Interviewer: How does a binder grip a surface where arginines and lysines sit beside exposed valines and isoleucine? This site, mostly strands and loops, belongs to the glycine cleavage system H protein from Pseudomonadota.

The target is: MERFAPDFPSDLLYHVEHQVWARVDAPDLVTVGITALGIRLSGEVYMCRAKPVGTAVEQGRSIGVVELAKSIVSVKAPLSGTVVEANAALAQRPELVHRDPYGDGWIARLRPAALEAERAALVSGPAVLAAMAGHARLYRIEMDHA

The starting 75-residue minibinder is: SMTPKQILDQVRDLISFYADGGGFSSQQLLNQPRLLKEQADPETKKRLQIIIKAFEKVKGLPDDEIKKIMMKLFQ

In silico complex, binder last:
Amino acid sequence: MERFAPDFPSDLLYHVEHQVWARVDAPDLVTVGITALGIRLSGEVYMCRAKPVGTAVEQGRSIGVVELAKSIVSVKAPLSGTVVEANAALAQRPELVHRDPYGDGWIARLRPAALEAERAALVSGPAVLAAMAGHARLYRIEMDHA
Amino acid sequence: SMTPKQILDQVRDLISFYADGGGFSSQQLLNQPRLLKEQADPETKKRLQIIIKAFEKVKGLPDDEIKKIMMKLFQ
């Protein structure tokens, strides 16, 4: 039986299916990364690159890629927008993605195109734990209770 | 294991990443679709072979034209 201690900062918006988070830093600035549960499901990250600055991305489509042990997989954007910054540290320190996913392991920053409209696809606040527990259970991971 | 839909979505998104200037060489890009093809069901394998061959023909074109041509194969 696999177990996971809840680790979902309360100030974030979550795309549960894609296991990405968004932090609204300002009305026109959102930081994006992979959740701790997403890392638990995928394993260690050996390379991570965001799309180049200036690229338009759509909610649910690629904002970047990560290299795992035996695969390269896309990271999905939690919101539509334009990439305004890629985390340059990840070129030399991709392990930050799995070692500090909510801090220095952020992947990209966006200028959101439709934040209020697209918020409906995201989960925040009290609903997060139940939604993530349901997602984890699909992979035989039980969420510890507080 | 991945479903046929999950396999095709991953290949689509990797090609989109490349065509948006993500910094992979065409050889690096094709490694993952080729690996996914070998584990795929017969129908998905045929689709991936078509996609891989199409990409090999167009990879010298401007990125925006590569994107237009390749994204039609996923419609």

Designer: It has to accommodate both charged and greasy groups. Every structure and binding effect we discuss is computed, not measured.

Interviewer: Is the D9A/R12L mutant predicted to bind worse than the start?

Designer: Yes, worse. In the binder's first helix, D9 grazes target R61 and K76, while R12 rests against R61 despite their like charges. The mutant has no reliable pose, so the cause is unclear. The start remains the working design.

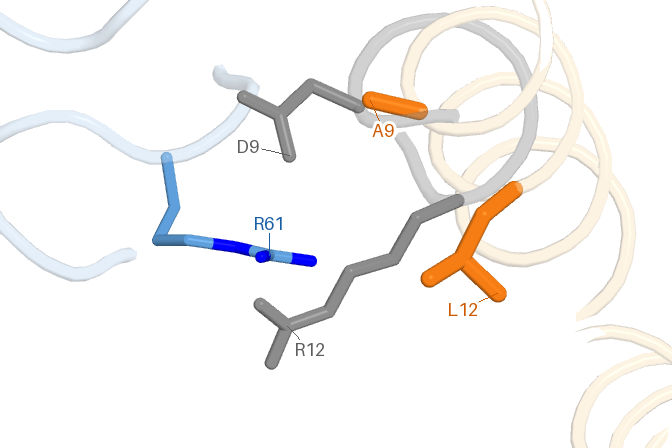
D9A/R12L near target R61, with old side chains gray, new ones orange and target residues blue. Only one of the repeated predictions is pictured each time, with dashes for its possible hydrogen bonds; the discussion ignores those that don't recur across predictions.

Interviewer: Is predicted binding preserved, improved or reduced following Q10E?

Designer: Greatly improved. Binder Q10, in the first helix, touches target V73 and hydrogen-bonds to the S74 backbone. Glutamate keeps that bond and adds one to the S74 side chain, plus a salt bridge to target K76. Adding a complementary charge at similar size probably explains the gain. Q10E carries forward.

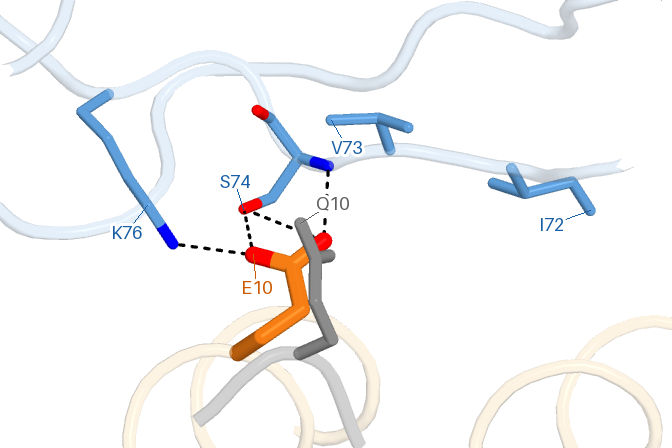
Q10E beside target V73, S74 and K76.

Interviewer: Your verdict on D13Y/G23Y/L35G: tighter, looser or the same?

Designer: Far looser in the prediction, with no dependable pose. Binder D13 ordinarily salt-bridges target R61 and K76, loop G23 bonds through its backbone to target R49, and second-helix L35 skims target K70. Losing the acid is a plausible cause, though the changes aren't separated.

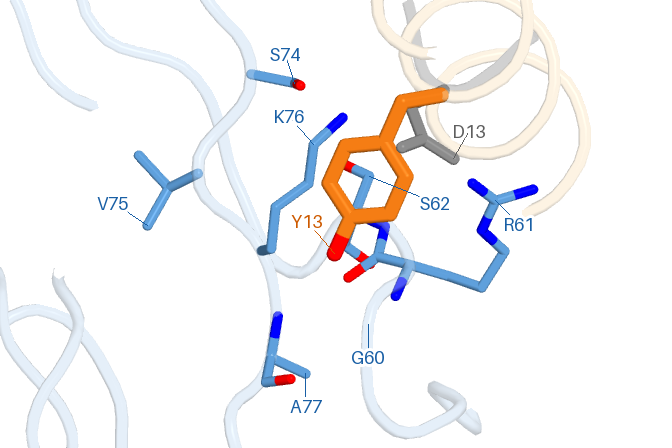
D13Y overlaid on the earlier pose, near target R61, S62 and K76.

Interviewer: Is P4A/G23E expected to bind worse than the working design?

Designer: No, they're comparable. Binder position 4 has no lasting target contact either way. At 23, glycine's backbone bond to target R49 gives way to a glancing touch from glutamate. Neither change is kept.

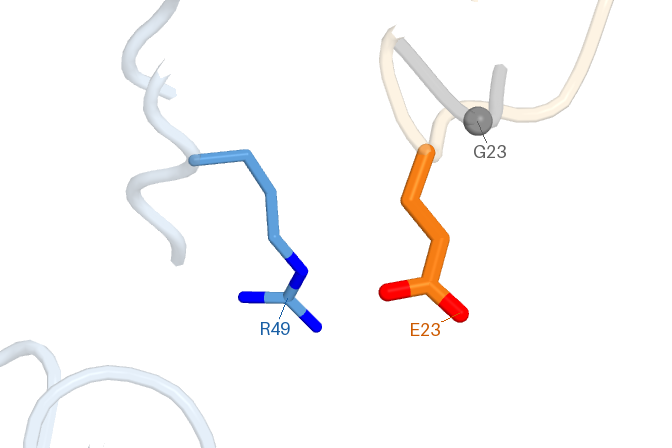
G23E beside target R49.

Interviewer: Does Q32A preserve, improve or reduce modelled binding?

Designer: It reduces it. Q32, in the binder's second helix, lies against target S71 and I72 and hydrogen-bonds to the I72 backbone. Alanine's side chain cannot make that bond and hardly reaches I72, which likely explains the loss.

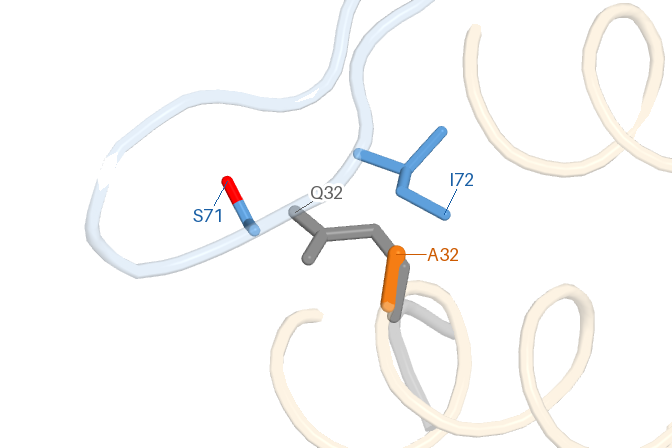
Q32A beside target S71 and I72.

Interviewer: Tighter, looser or the same for D9V/G23W/F24V?

Designer: Predicted to be much looser. In the working design, D9 pairs with target R61, G23 bonds to target R49, and loop F24 covers target R49, V65 and I72. The mutant can't be placed reliably, and no single change can be blamed.

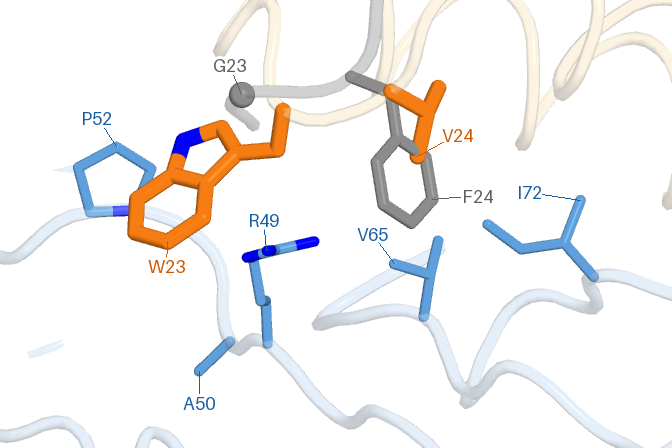
G23W/F24V near target R49, V65 and I72.

Interviewer: Is D13Q worse in predicted binding?

Designer: Yes, far worse. Binder D13 reaches from the first helix to salt-bridge target R61 and K76. Glutamine still touches target S62 and finds a hydrogen bond to target K51, but the bridges vanish, as does binder S16's bond to K51. A neutral amide apparently can't replace this acid.

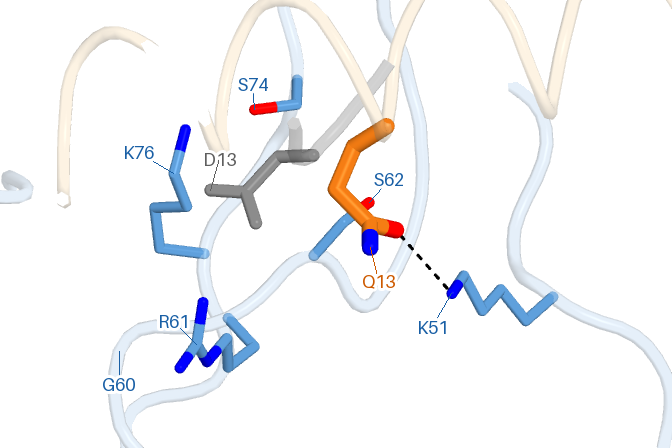
D13Q among target K51, R61, S62 and K76.

Interviewer: Following R12Y/G23D/F24I, is computed binding preserved, improved or reduced?

Designer: Improved. Binder Y12 lies against target R61 without arginine's like charge. Binder D23 forms a salt bridge to target R49 in place of glycine's backbone bond. Binder I24 retains only target I72 from phenylalanine's contacts. Better charge matching may be responsible, but the credit goes to the set, which joins the working design.

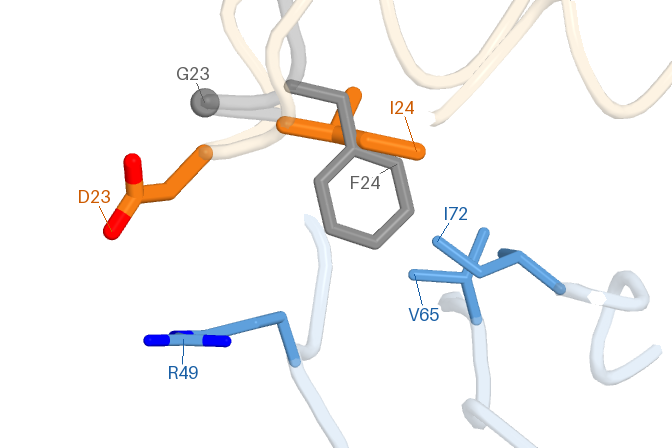
G23D/F24I beside target R49, V65 and I72.

Interviewer: What's the verdict on P33M/D63K?

Designer: Tighter, by prediction, and both carry forward. These positions, in the binder's second and fourth helices, make no persistent target contact before or after. Elsewhere, binder Q32 regains its hold on target I72, while binder L14 and I24 lose some packing. The contacts don't clearly explain the gain.

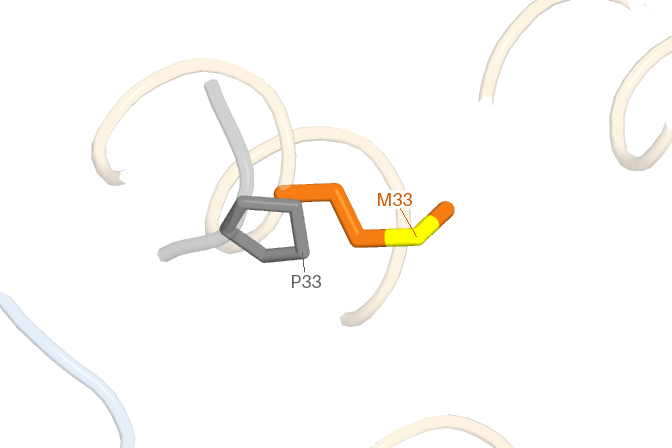
P33M, with no target residue near enough to draw.

Interviewer: Is G22W expected to bind worse?

Designer: Yes, far worse. G22 in the binder's loop just brushes target P52. Tryptophan spreads across target R49 through P52 and V65, but binder D13 loses packing on target R61 and K76 and a bond to S62. The bulk may shift the binder, or the loop may need glycine's flexibility.

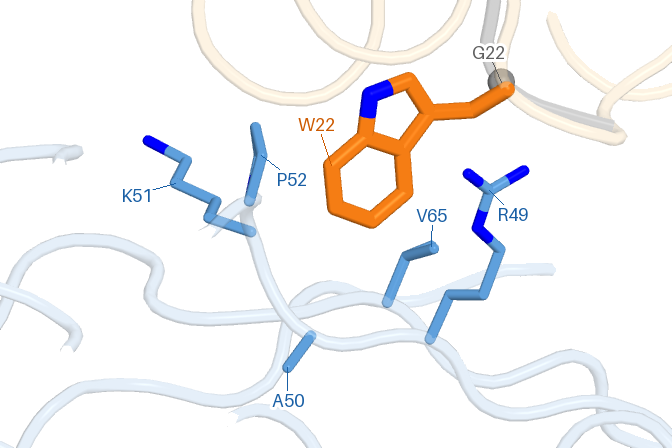
G22W near target R49, P52 and V65, with the old binder overlaid on the new pose.

Interviewer: Does F17E/D20F/D23W preserve, improve or reduce predicted binding?

Designer: It reduces it. In the binder's first helix, glutamate at 17 trades the ring's contacts with target R49 and A50 for a K51 salt bridge and hydrogen bonds to S62 and G64. The aromatics at binder 20 and 23 make contact but forfeit salt bridges to target K51 and R49. The new interactions seem not to repay the losses.

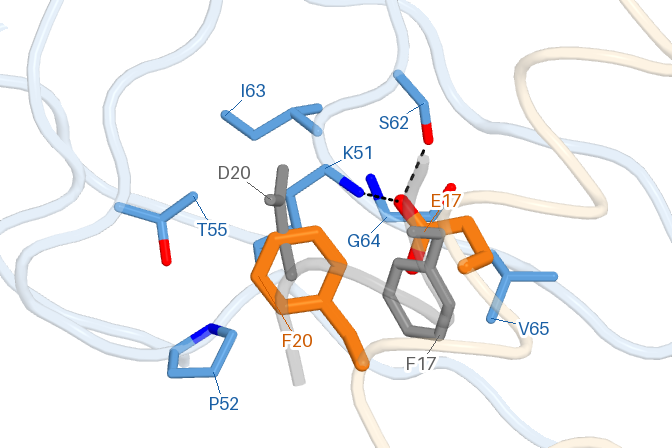
F17E/D20F near target K51, T55, S62 and G64.

Interviewer: And F17G: tighter, looser or the same?

Designer: Far looser, as modelled. Binder F17 lies across target R49, A50, K51, G64 and V65, whereas glycine scarcely meets K51. Losing that cover probably matters, and glycine may also weaken the helix.

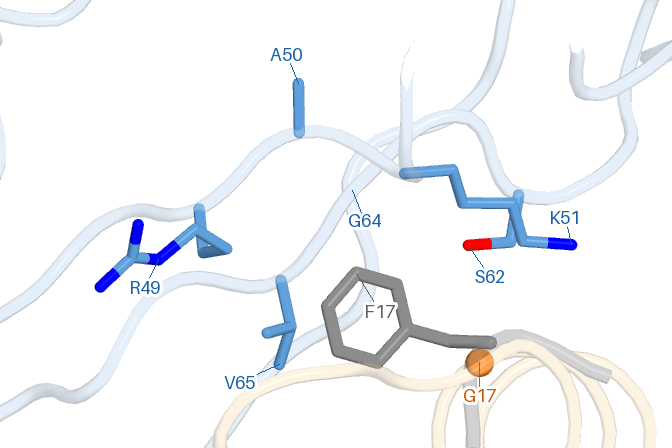
F17G opposite target R49, A50, K51, G64 and V65.

Interviewer: Is Q28E predicted to bind worse?

Designer: No, about the same. Either side chain leans from the binder's second helix onto target I72, and the added charge finds no partner. Q28 stays.

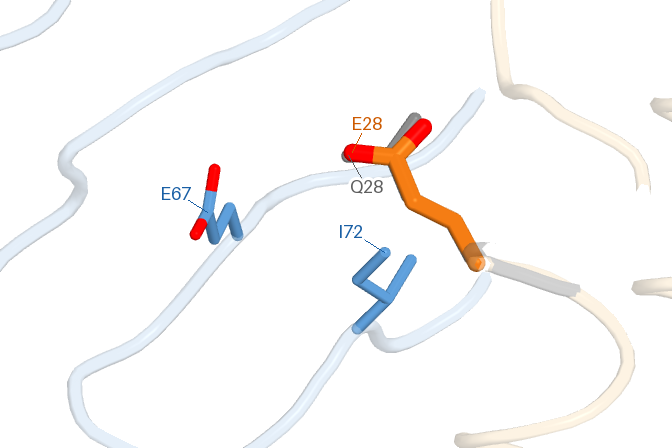
Q28E near target E67 and I72.

Interviewer: Is modelled binding preserved, improved or reduced after D20Q/D23Y?

Designer: Sharply reduced. Binder Q20 still touches target K51, and binder Y23 hydrogen-bonds to target R49, but neither keeps its salt bridge. Binder Y12 and D13 also lose packing on target R61. This suggests charge matters at one or both changed positions.

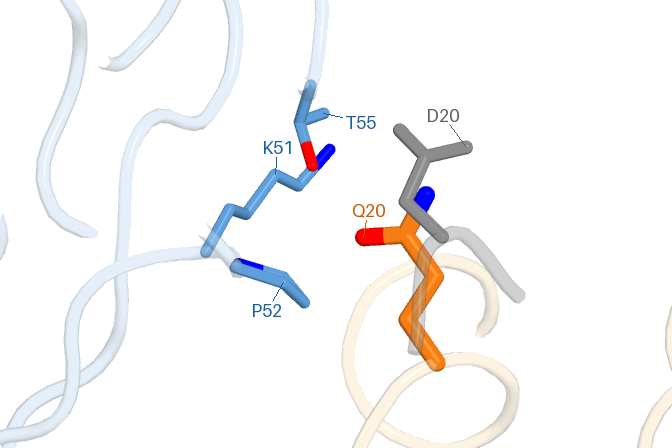
D20Q beside target K51, P52 and T55.

Interviewer: Your verdict on D13N/F17R/D23N?

Designer: Much looser in the prediction, without a trustworthy pose. The binder loses the acids pairing with target R61, K76 and R49, and swaps its ring near target R49 and K51 for a positive charge. Any of these could contribute.

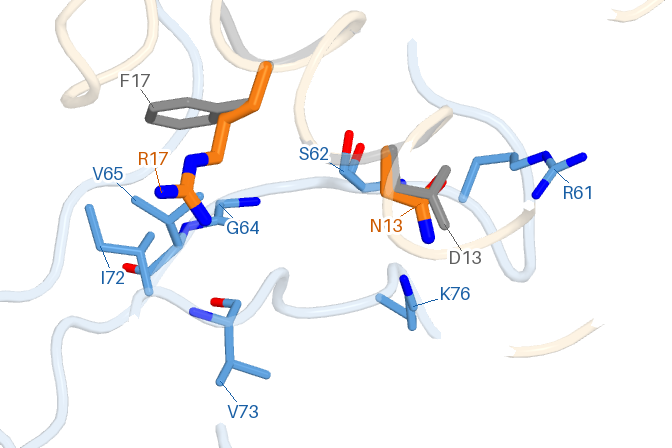
D13N/F17R overlaid on the earlier pose, near target R61, S62, V65 and K76.

Interviewer: Is D23E expected to bind worse?

Designer: No, they're comparable, and binder D23 stays. Either acid rests on target R49 and forms a salt bridge. Glutamate hardly reaches R49 in the P4A/G23E mutant, so the pairing may depend on the surrounding sequence.

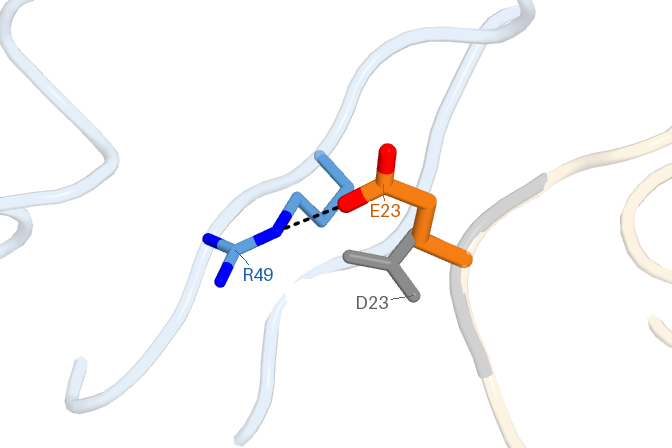
D23E beside target R49.

Interviewer: Does S16D preserve, improve or reduce computed binding?

Designer: It preserves it. This first-helix position exchanges a hydrogen bond to target K51 for a salt bridge, while binder D13 loses its hydrogen bonds with target S62. The effects may cancel, and serine stays.

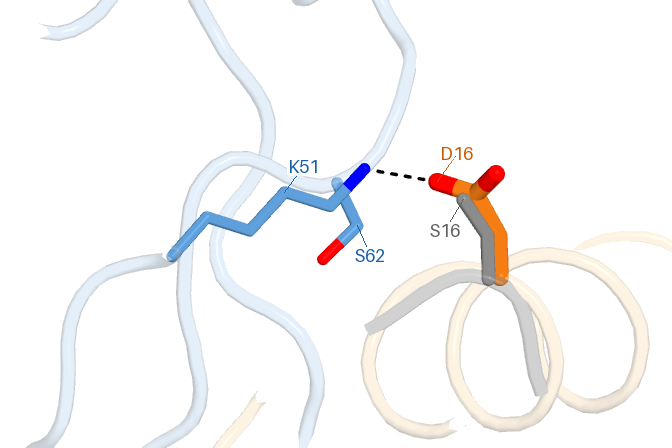
S16D near target K51 and S62.

Interviewer: Which design comes out best overall?

Designer: The one carrying Q10E/R12Y/G23D/F24I/P33M/D63K, predicted to bind far better than the start, with a confidently modelled interface.

Its sequence is: SMTPKQILDEVYDLISFYADGGDISSQQLLNQMRLLKEQADPETKKRLQIIIKAFEKVKGLPKDEIKKIMMKLFQ

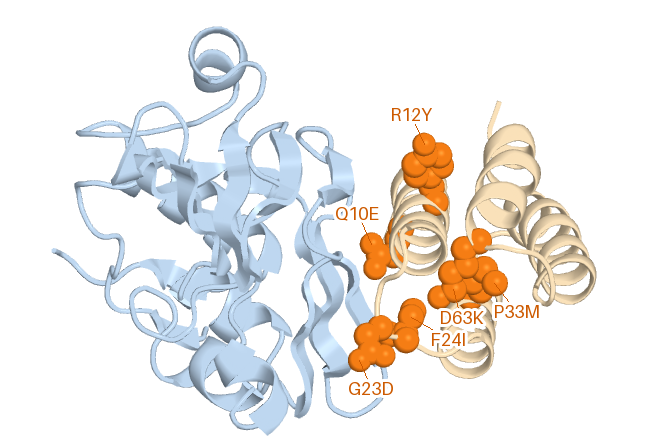
The final complex, target pale blue and binder pale orange, with side chains that differ from the start as orange spheres.

Interviewer: What does this target want from a binder?

Designer: The predictions favor acids around an aromatic anchor. The clearest evidence supports binder E10 facing target S74 and K76, binder D13 pairing with target R61 and K76, and binder F17 covering the patch around target A50 and V65. Binder Q32 adds a hydrogen bond to the target's I72 backbone. Acids at binder 20 and 23, facing target K51 and R49, also look favorable, as does an uncharged residue like tyrosine at 12, though that evidence comes from combined changes. Binder positions 16 and 28 tolerate acids without benefit. The predictions argue against neutralizing D13, stripping the side chains at 17 or 32, or putting tryptophan's bulk at 22, even though it touches more of the target.